The target is the Helicobacter hydrogenase maturation factor HypA: MHEYSVVAALLETCMEYLESNNATAVTSIKISIGQRANIDKTLLESAFDVLKADFPQISNAKIDIITKKLMLTCKDCGGEFHNLSNPTYPFCNGKNTQITQGRDILLESLELEIKEKK

The starting design is a 69-residue minibinder: QILKLLFEFKLFARYALKEIKKKGKGGFYEFYYEIDNYKYVFAVKRYYDKDKNTTRIRIEFRLFEPKQQ

Backbone model:
Amino acid sequence: MHEYSVVAALLETCMEYLESNNATAVTSIKISIGQRANIDKTLLESAFDVLKADFPQISNAKIDIITKKLMLTCKDCGGEFHNLSNPTYPFCNGKNTQITQGRDILLESLELEIKEKK
Amino acid sequence: QILKLLFEFKLFARYALKEIKKKGKGGFYEFYYEIDNYKYVFAVKRYYDKDKNTTRIRIEFRLFEPKQQ
Repeated sequence: MHEYSVVAALLETCMEYLESNNATAVTSIKISIGQRANIDKTLLESAFDVLKADFPQISNAKIDIITKKLMLTCKDCGGEFHNLSNPTYPFCNGKNTQITQGRDILLESLELEIKEKK
Repeated sequence: QILKLLFEFKLFARYALKEIKKKGKGGFYEFYYEIDNYKYVFAVKRYYDKDKNTTRIRIEFRLFEPKQQ
């Protein structure tokens, strides 16, 4: 299940951040799922809950998963729009458009904690 | 596609963390990167919480519009 492989990659990334900073825990994770990322949010949340149990430094982390609409940008004028049925930008009638948001799953933020000892 | 993007974020995150660690102090830092026609801003804040005796690091990844070519 590709939601599980996405979560596995996320956890590996979190461990690298932990190691690079000698941190004791990840406290917060925020990711975004694009409208066309072909990812089920509920399955991703379930996969995170299952897989994080093997990582004590992450197992108590809060995960916030947001969704983002698909967005196209006109390369001719820089205008942004959401109409997937017609890739023509309505204000300049430019046809040179590309998808600029909503195809991907992205790591938005991460919060680490280092408990100081005395 | 998705795995590739997460993999590229991982590489950028490692570089960003190295730069923060090198500076060694509390503060707010922004780094700008471009991968495959995408522009990214990595914002990092590091501070000490005296009440809990913890150091906190918050890293934000912001995707800006694609580079116009």

The site has two main parts. The binder's first helix lies against a target helix bearing Glu12, Thr13, Glu16 and Tyr17, while its third strand pairs with the target strand running from Glu108 toward Glu116. Every structure and effect here is computed, and none has experimental confirmation.

Each round edits the parent sequence, meaning the best design so far. Edited residues belong to the binder, and the partners they touch belong to the target.

Problem. Lys10, in the helix, forms a salt bridge with Glu12 and touches Thr13 and Glu16. Could Lys10 to Leu, with the peripheral edits Tyr38 to His, Glu60 to Asp and Glu65 to Asp, weaken the interaction?

Solution. Unlikely; predicted binding stays similar, and the parent sequence stands. In a shifted pose, Leu10 gives up the salt bridge and packs against Glu16 and Tyr17, while His38 hydrogen-bonds to Thr100's backbone. Gains and losses may cancel.

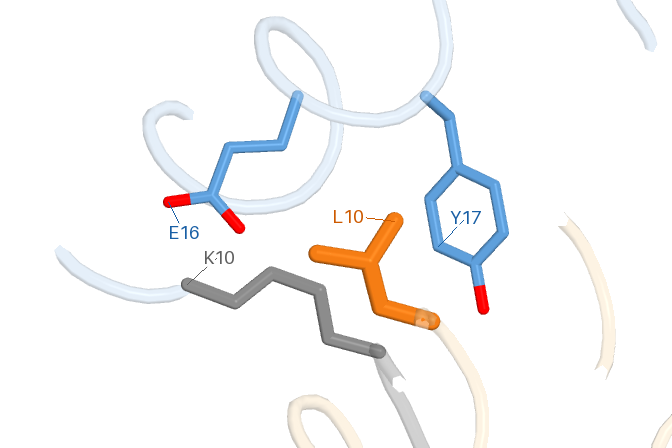
Lys10 to Leu beside target Glu16 and Tyr17, with the old binder overlaid on the new pose, the old side chain gray, the new orange and target residues blue. Here and below, any dashes link polar atoms that lie close in one sampled model; the text goes by what most predictions agree on, which may be fewer bonds.

Problem. Ile57, in the pairing strand, touches Asn21 and shares a backbone hydrogen bond with Leu112. Say we engineer in Ile57 to Trp, Lys10 to Glu, Tyr38 to Trp and Gln68 to Met. Gain, loss, or no real change?

Solution. A predicted loss, with no reliable placement of the binder. Tryptophan may crowd the paired strands, and Glu10 may repel the target's Glu12 and Glu16.

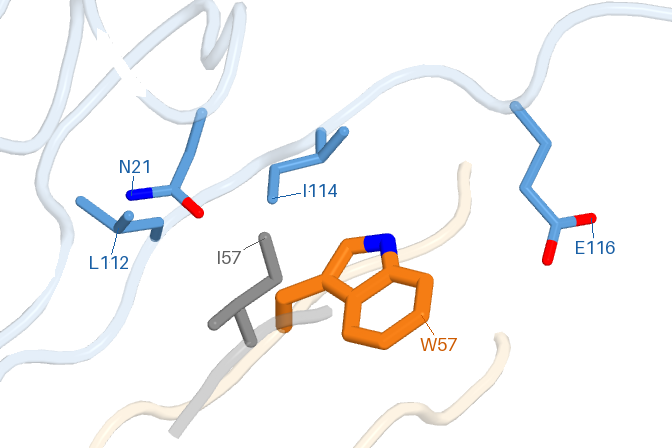
Ile57 to Trp with target Asn21, Leu112, Ile114 and Glu116.

Problem. Near the binder's start, Ile2 touches Ile39 and Ile105, and Leu5 touches Asp104. In the pairing strand, Ile59 rests on Tyr17. Does a variant with Ile2 to Met, Leu5 to Phe and Ile59 to Lys bind more tightly?

Solution. No, it is predicted to bind less tightly, and its position is uncertain. Burying lysine's charge beside the Tyr17 ring is one plausible cost.

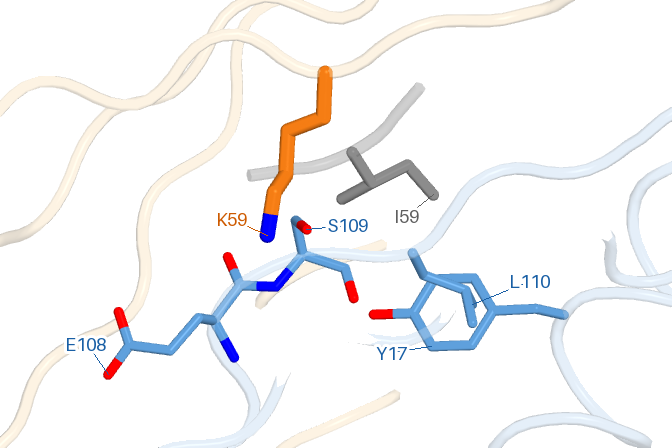
Ile59 to Lys, overlaid on the earlier pose, with target Tyr17, Glu108, Ser109 and Leu110.

Problem. Thr55, in the pairing strand, packs on Ile114 and hydrogen-bonds to its backbone and to Glu116. Up, down, or flat: binding after Thr55 to Ser and Ile2 to Pro?

Solution. Up, by prediction, and both edits carry forward. Ser55 keeps both hydrogen bonds and now leans on Glu116, while Pro2 meets Asp104. The pose shifts, letting binder Arg46 form a salt bridge with Glu116. Serine's smaller size may help the strands settle.

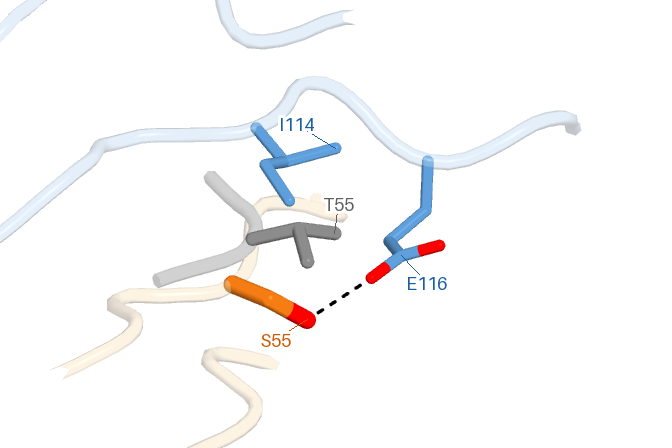
Thr55 to Ser with target Ile114 and Glu116.

Problem. In the helix, Phe9 grazes Tyr17 and Phe12 has no lasting partner; in the strand, Glu60 touches Ser109. Could Phe9 to Gln, Phe12 to Leu and Glu60 to Asp weaken the interaction?

Solution. Unlikely; they are predicted to strengthen it, and all three join the parent sequence. The pose moves again. Gln9 hydrogen-bonds through its backbone to Tyr17 and through its side chain to Leu107's backbone, which phenylalanine's ring cannot do. Leu12 and Asp60 make little contact, so Gln9 is the likeliest contributor.

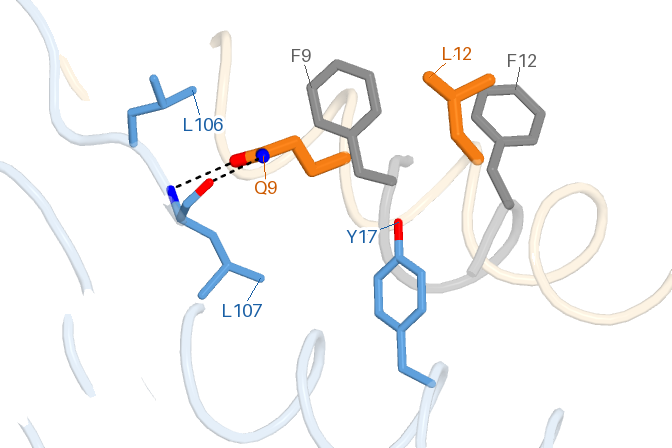
Phe9 to Gln and Phe12 to Leu with target Tyr17, Leu106 and Leu107, the old binder overlaid on the new pose.

Problem. Leu5 now touches Asp104 and Leu106, Ile20 grazes Asn21, Ser55 bonds to Ile114 and Glu116, and loop residue Glu65 bonds to Thr73 and Thr100. Say we introduce Leu5 to Tyr, Ile20 to Asn, Ser55 to Arg and Glu65 to Tyr. Gain, loss, or no real change?

Solution. A computed loss. Arg55 forms a salt bridge with Glu116, but binder Arg46 loses its own, so the bridge probably just changes hands. Tyr5 drops the Asp104 contact, and Tyr65 lacks both threonine hydrogen bonds.

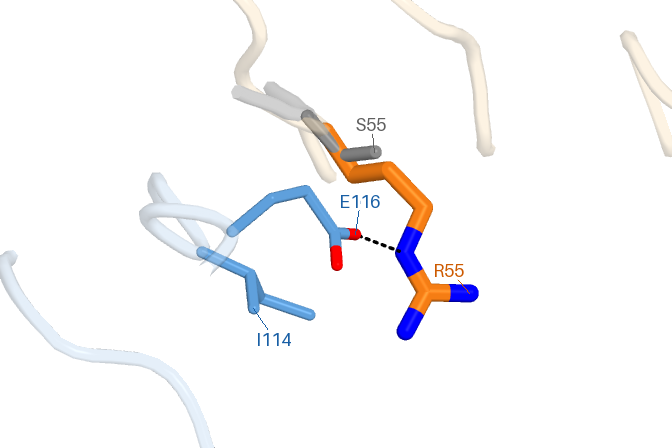
Ser55 to Arg with target Ile114 and Glu116.

Problem. Pro2 touches Ala37 and pairs with Ile105's backbone, Asn53 bonds to the backbones of Glu116 and Lys117, and Gln68 touches Lys75. Do Pro2 to Asn, Asn53 to Asp and Gln68 to Asn tighten binding?

Solution. No, predicted binding is about as tight, and the parent sequence stays. Asn2 adds hydrogen bonds to His2 and Ala37, while Asp53 loses its side-chain bonds. Backbone pairing survives at both positions, which may explain the tolerance.

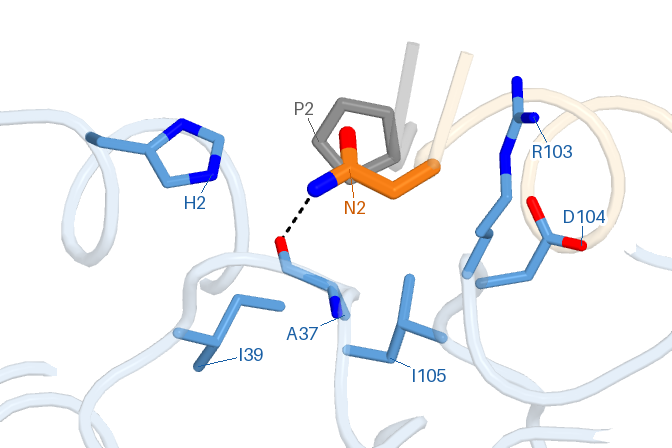
Pro2 to Asn with target His2, Ala37, Ile39, Arg103, Asp104 and Ile105.

Problem. Leu5 lies against Asp104 and Leu106, Ile57 against Asn21 and Ile114, and Ile59 against Tyr17; Gly26 has no regular partner. Up, down, or flat: binding after Leu5 to Lys, Gly26 to Asn, Ile57 to Val and Ile59 to Leu?

Solution. Up, as modelled, and all four carry forward. Lys5 keeps its packing and adds a salt bridge with Asp104, a natural use for a long, charged side chain. Leu59 packs on Leu110 as well as Tyr17, while Val57 releases Asn21. Better charge matching and a neater fit may both contribute.

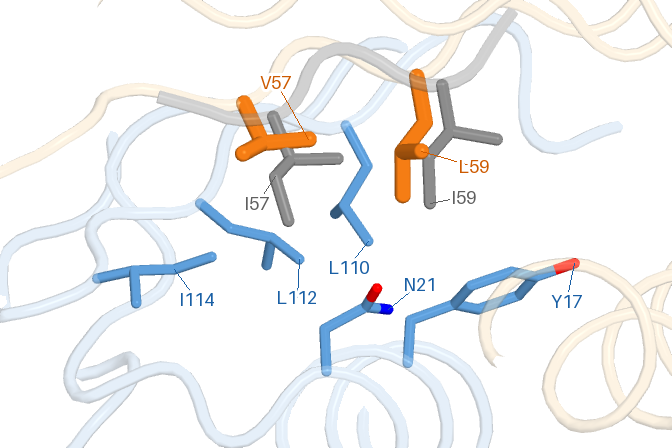
Ile59 to Leu and Ile57 to Val with target Tyr17, Asn21, Leu110, Leu112 and Ile114.

Problem. Arg58, in the pairing strand, brushes Ser109 through Glu111, and Glu65 now touches Thr100 near the like-charged Asp104. Could Arg58 to Tyr and Glu65 to Asp weaken the interaction?

Solution. Yes, predicted binding weakens greatly. Tyr58 hydrogen-bonds to Glu111, but Asp65 leaves Thr100 and sits near the acidic Glu80, and binder Lys5 loses its salt bridge. Asp65 was tolerated in the first round, so losing arginine's charge beside an acidic strand may matter too.

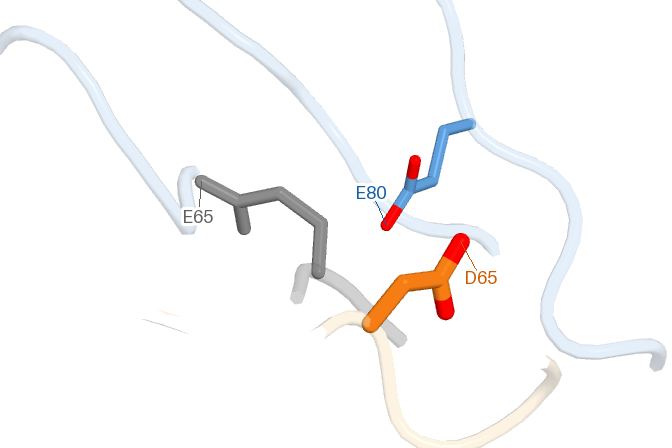
Glu65 to Asp with target Glu80, the old binder overlaid on the new pose.

Problem. Leu6, in the helix, packs against Ala9, Leu10 and Thr13, and Val57 against Ile114. Say we make Leu6 to Ile and Val57 to Ile. Gain, loss, or no real change?

Solution. A loss is expected. Ile6 reaches Ile105 and Ile57 regains Asn21, but binder Pro2 loses its backbone bond to Ile105 and binder Leu3 leaves Ala9. Isoleucine's branching near the backbone may unsettle the start of the helix.

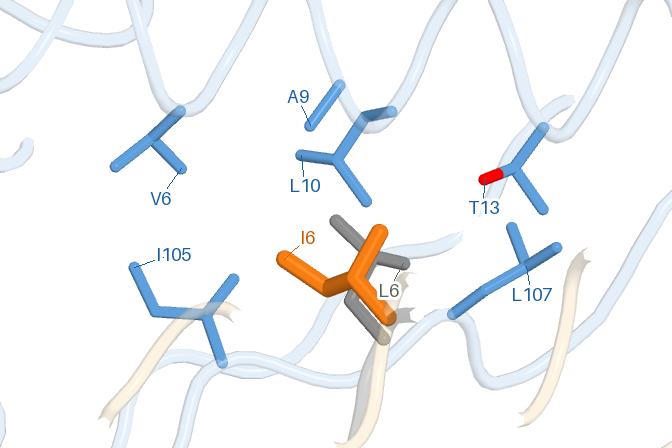
Leu6 to Ile with target Val6, Ala9, Leu10, Thr13, Ile105 and Leu107.

Problem. Pro2 pairs with Ile105, Lys5 bridges to Asp104, and Tyr48 and Asn53 both touch Glu116. Does a variant with Pro2 to Trp, Lys5 to Leu, Tyr48 to Lys and Asn53 to Arg bind more tightly?

Solution. No, far less tightly by prediction. In a shifted pose, Trp2 packs on Val6, Leu10, Ile105 and Leu106 but loses the backbone bond, apparently displacing binder Leu3 and Leu6. Leu5 cannot form the salt bridge, and neither new positive charge pairs with Glu116.

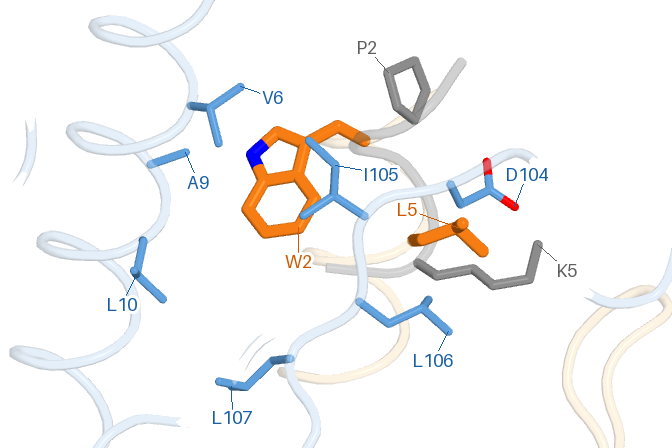
Pro2 to Trp and Lys5 to Leu with target Val6, Ala9, Leu10 and Asp104 through Leu107.

Problem. Arg46 and Asn53 hold Glu116, Arg58 skims the target strand, and Leu59 packs on Tyr17 and Leu110. Up, down, or flat: binding after Arg46 to Met, Asn53 to Asp, Arg58 to Val and Leu59 to His?

Solution. Sharply down in the prediction, with no dependable pose. Histidine brings polarity to a hydrophobic spot, and the other edits make the binder more negative against an acidic strand; either could be responsible.

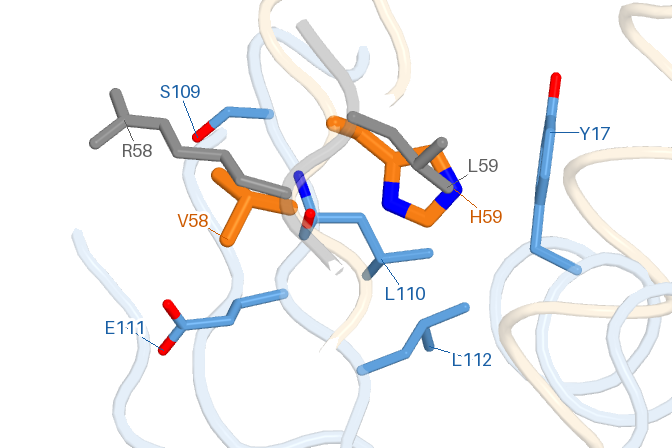
Leu59 to His and Arg58 to Val, overlaid on the earlier pose, with target Tyr17 and Ser109 through Leu112.

Problem. Ser55 and Leu59 share backbone hydrogen bonds with Ile114 and Leu110, respectively. Could Ser55 to Pro and Leu59 to Ala weaken the interaction?

Solution. Yes, a large weakening is predicted, and the binder cannot be placed with confidence. Proline lacks a backbone amide hydrogen and likely disrupts strand pairing, while alanine is probably too short to cover Tyr17.

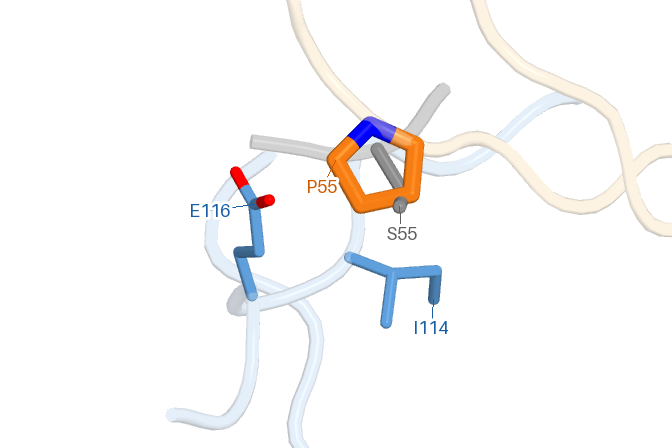
Ser55 to Pro with target Ile114 and Glu116.

Problem. Phe61, in the pairing strand, packs on Tyr17 and Leu107 through Ser109. Pro2 touches Ile105, Leu17 touches Ser20, and Glu65 touches Thr100. Say we combine Pro2 to Arg, Leu17 to Phe, Phe61 to Tyr and Glu65 to Val. Gain, loss, or no real change?

Solution. A large predicted loss, leaving the pose unresolved. Tyr61's hydroxyl may not fit its snug surroundings, though the other edits could equally be at fault.

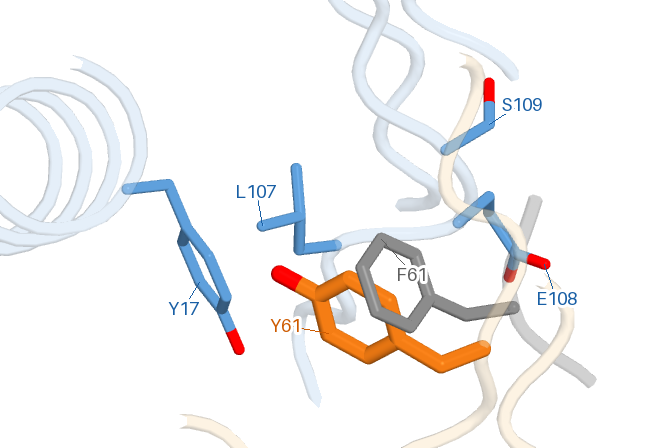
Phe61 to Tyr with target Tyr17, Leu107, Glu108 and Ser109.

Problem. Lys10 bridges to Glu12, Glu65 sits on Thr100 near Asp104, Gln1 grazes Asp104, and Lys23 has no stable partner. Do Gln1 to Ser, Lys10 to Ala, Lys23 to Leu and Glu65 to Pro tighten binding?

Solution. Yes, tighter binding is predicted, and this becomes the parent sequence. Ala10 keeps only the Thr13 contact, again suggesting that the salt bridge is dispensable. Pro65 stays on Thr100 without a negative charge near Asp104, which may be the advantage. Binder Leu59 also reaches Leu112.

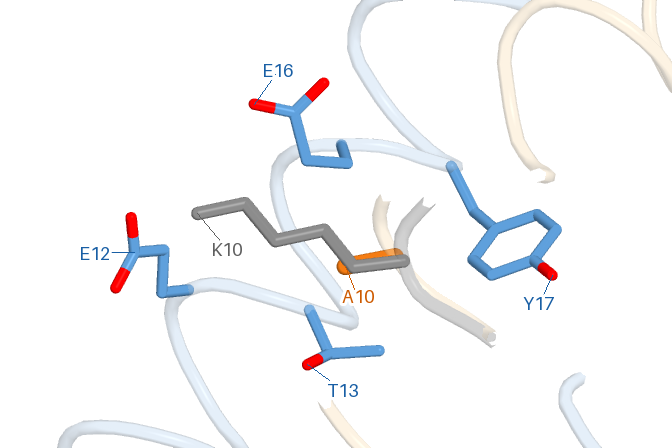
Lys10 to Ala with target Glu12, Thr13, Glu16 and Tyr17.

Problem. Lys4, in the helix, makes no consistent contact, and Thr54, in the pairing strand, lightly touches Glu113 through Glu116. Up, down, or flat: binding after Lys4 to Ile and Thr54 to Ile?

Solution. Down, as computed. Ile54 packs on Glu113, binder Arg56 switches its salt bridge from Glu111 to Glu113, and binder Ala13 leaves Glu16. These small rearrangements offer no clear explanation.

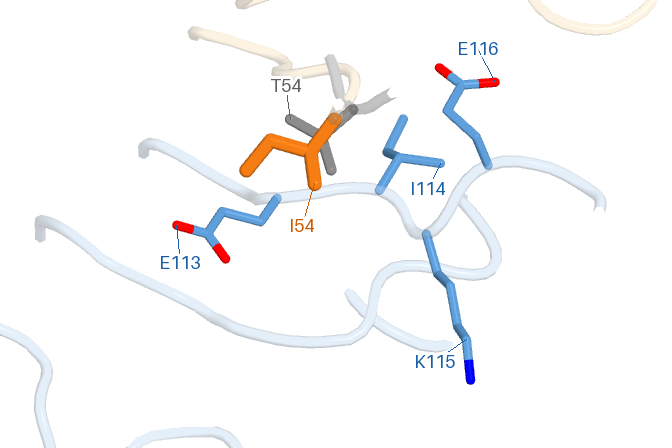
Thr54 to Ile with target Glu113, Ile114, Lys115 and Glu116.

Problem. Ala13, in the helix, sits against Glu16 and Tyr17, and Arg56 bridges to Glu111. Could Ala13 to Glu and Arg56 to Asn weaken the interaction?

Solution. Yes, predicted binding falls steeply, and no trustworthy pose emerges. Glu13 would push a larger, negative side chain toward Glu16, while neutral Asn56 cannot supply the salt bridge. Both are plausible causes.

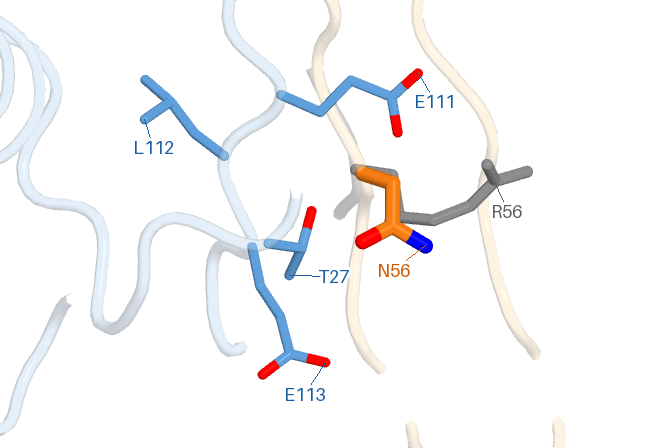
Arg56 to Asn with target Thr27, Glu111, Leu112 and Glu113.

Problem. Phe42, in the second strand, packs on Tyr17, and Gln68, in the tail, on Lys75. Say we try Phe42 to Leu and Gln68 to Asn. Gain, loss, or no real change?

Solution. A modelled loss. Both contacts persist and Asn68 adds a hydrogen bond to Lys75's backbone, but binder Arg56 loses Glu111. Asn68 was tolerated earlier, so leucine may be the poorer partner for Tyr17's ring.

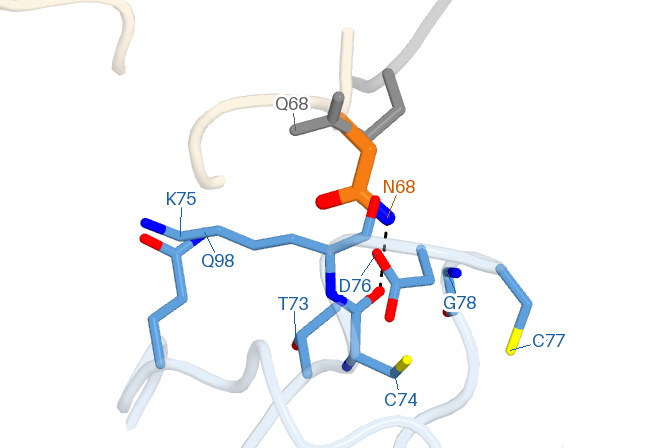
Gln68 to Asn with target Thr73 through Gly78, and Gln98.

Problem. Leu6 rests on Ala9, Leu10 and Thr13, Ser55 hydrogen-bonds to Glu116, and Gln68 touches Lys75. Does a variant with Leu6 to Thr, Ser55 to Glu and Gln68 to Glu bind more tightly?

Solution. No, it is predicted to bind far less tightly, and its placement is doubtful. Glu55 would face the like-charged Glu116, and the smaller, polar, branched Thr6 probably packs poorly.

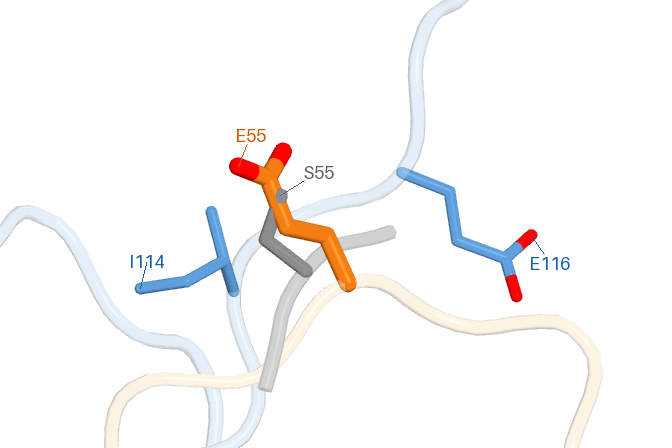
Ser55 to Glu with target Ile114 and Glu116.

The best design overall comes from the fifteenth round and retains the edits of the fourth, fifth and eighth. It has a confidently modelled interface and is predicted to bind far better than the start: SPLKKLFEQALLARYALKEIKKLGKNGFYEFYYEIDNYKYVFAVKRYYDKDKNTSRVRLDFRLFPPKQQ

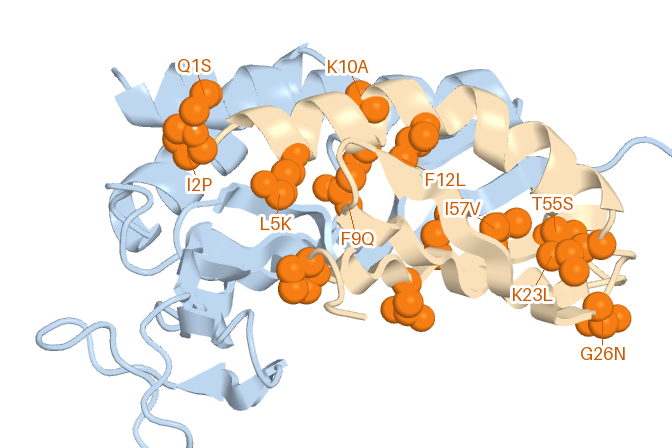
The final complex, with the target pale blue, the binder pale orange and side chains that differ from the start as orange spheres.

Because edits always came in groups, the preferences at single positions remain inferences. The predictions favor an unbroken binder strand, with positions 53, 55, 57, 59 and 61 pairing with the target backbone from Glu116 back to Glu108. They favor a small hydroxyl side chain at 55, valine at 57, and a hydrophobic cluster of Leu59, Phe61 and Phe42 around the target's Tyr17.

At the front of the binder, they favor Pro2 or Asn2 bonded to the target's Ile105 backbone, leucine at 6, glutamine at 9 and alanines at 10 and 13 where the helices meet. Binder Lys5, Arg46 and Arg56 complement target Asp104, Glu116 and Glu111, and uncharged Pro65 suits the loop beside target Thr100.

The predictions disfavor acidic residues at binder positions 10, 13 and 55, proline within the pairing strand, bulky side chains at 2 and 57, and anything charged, polar or very small at 59.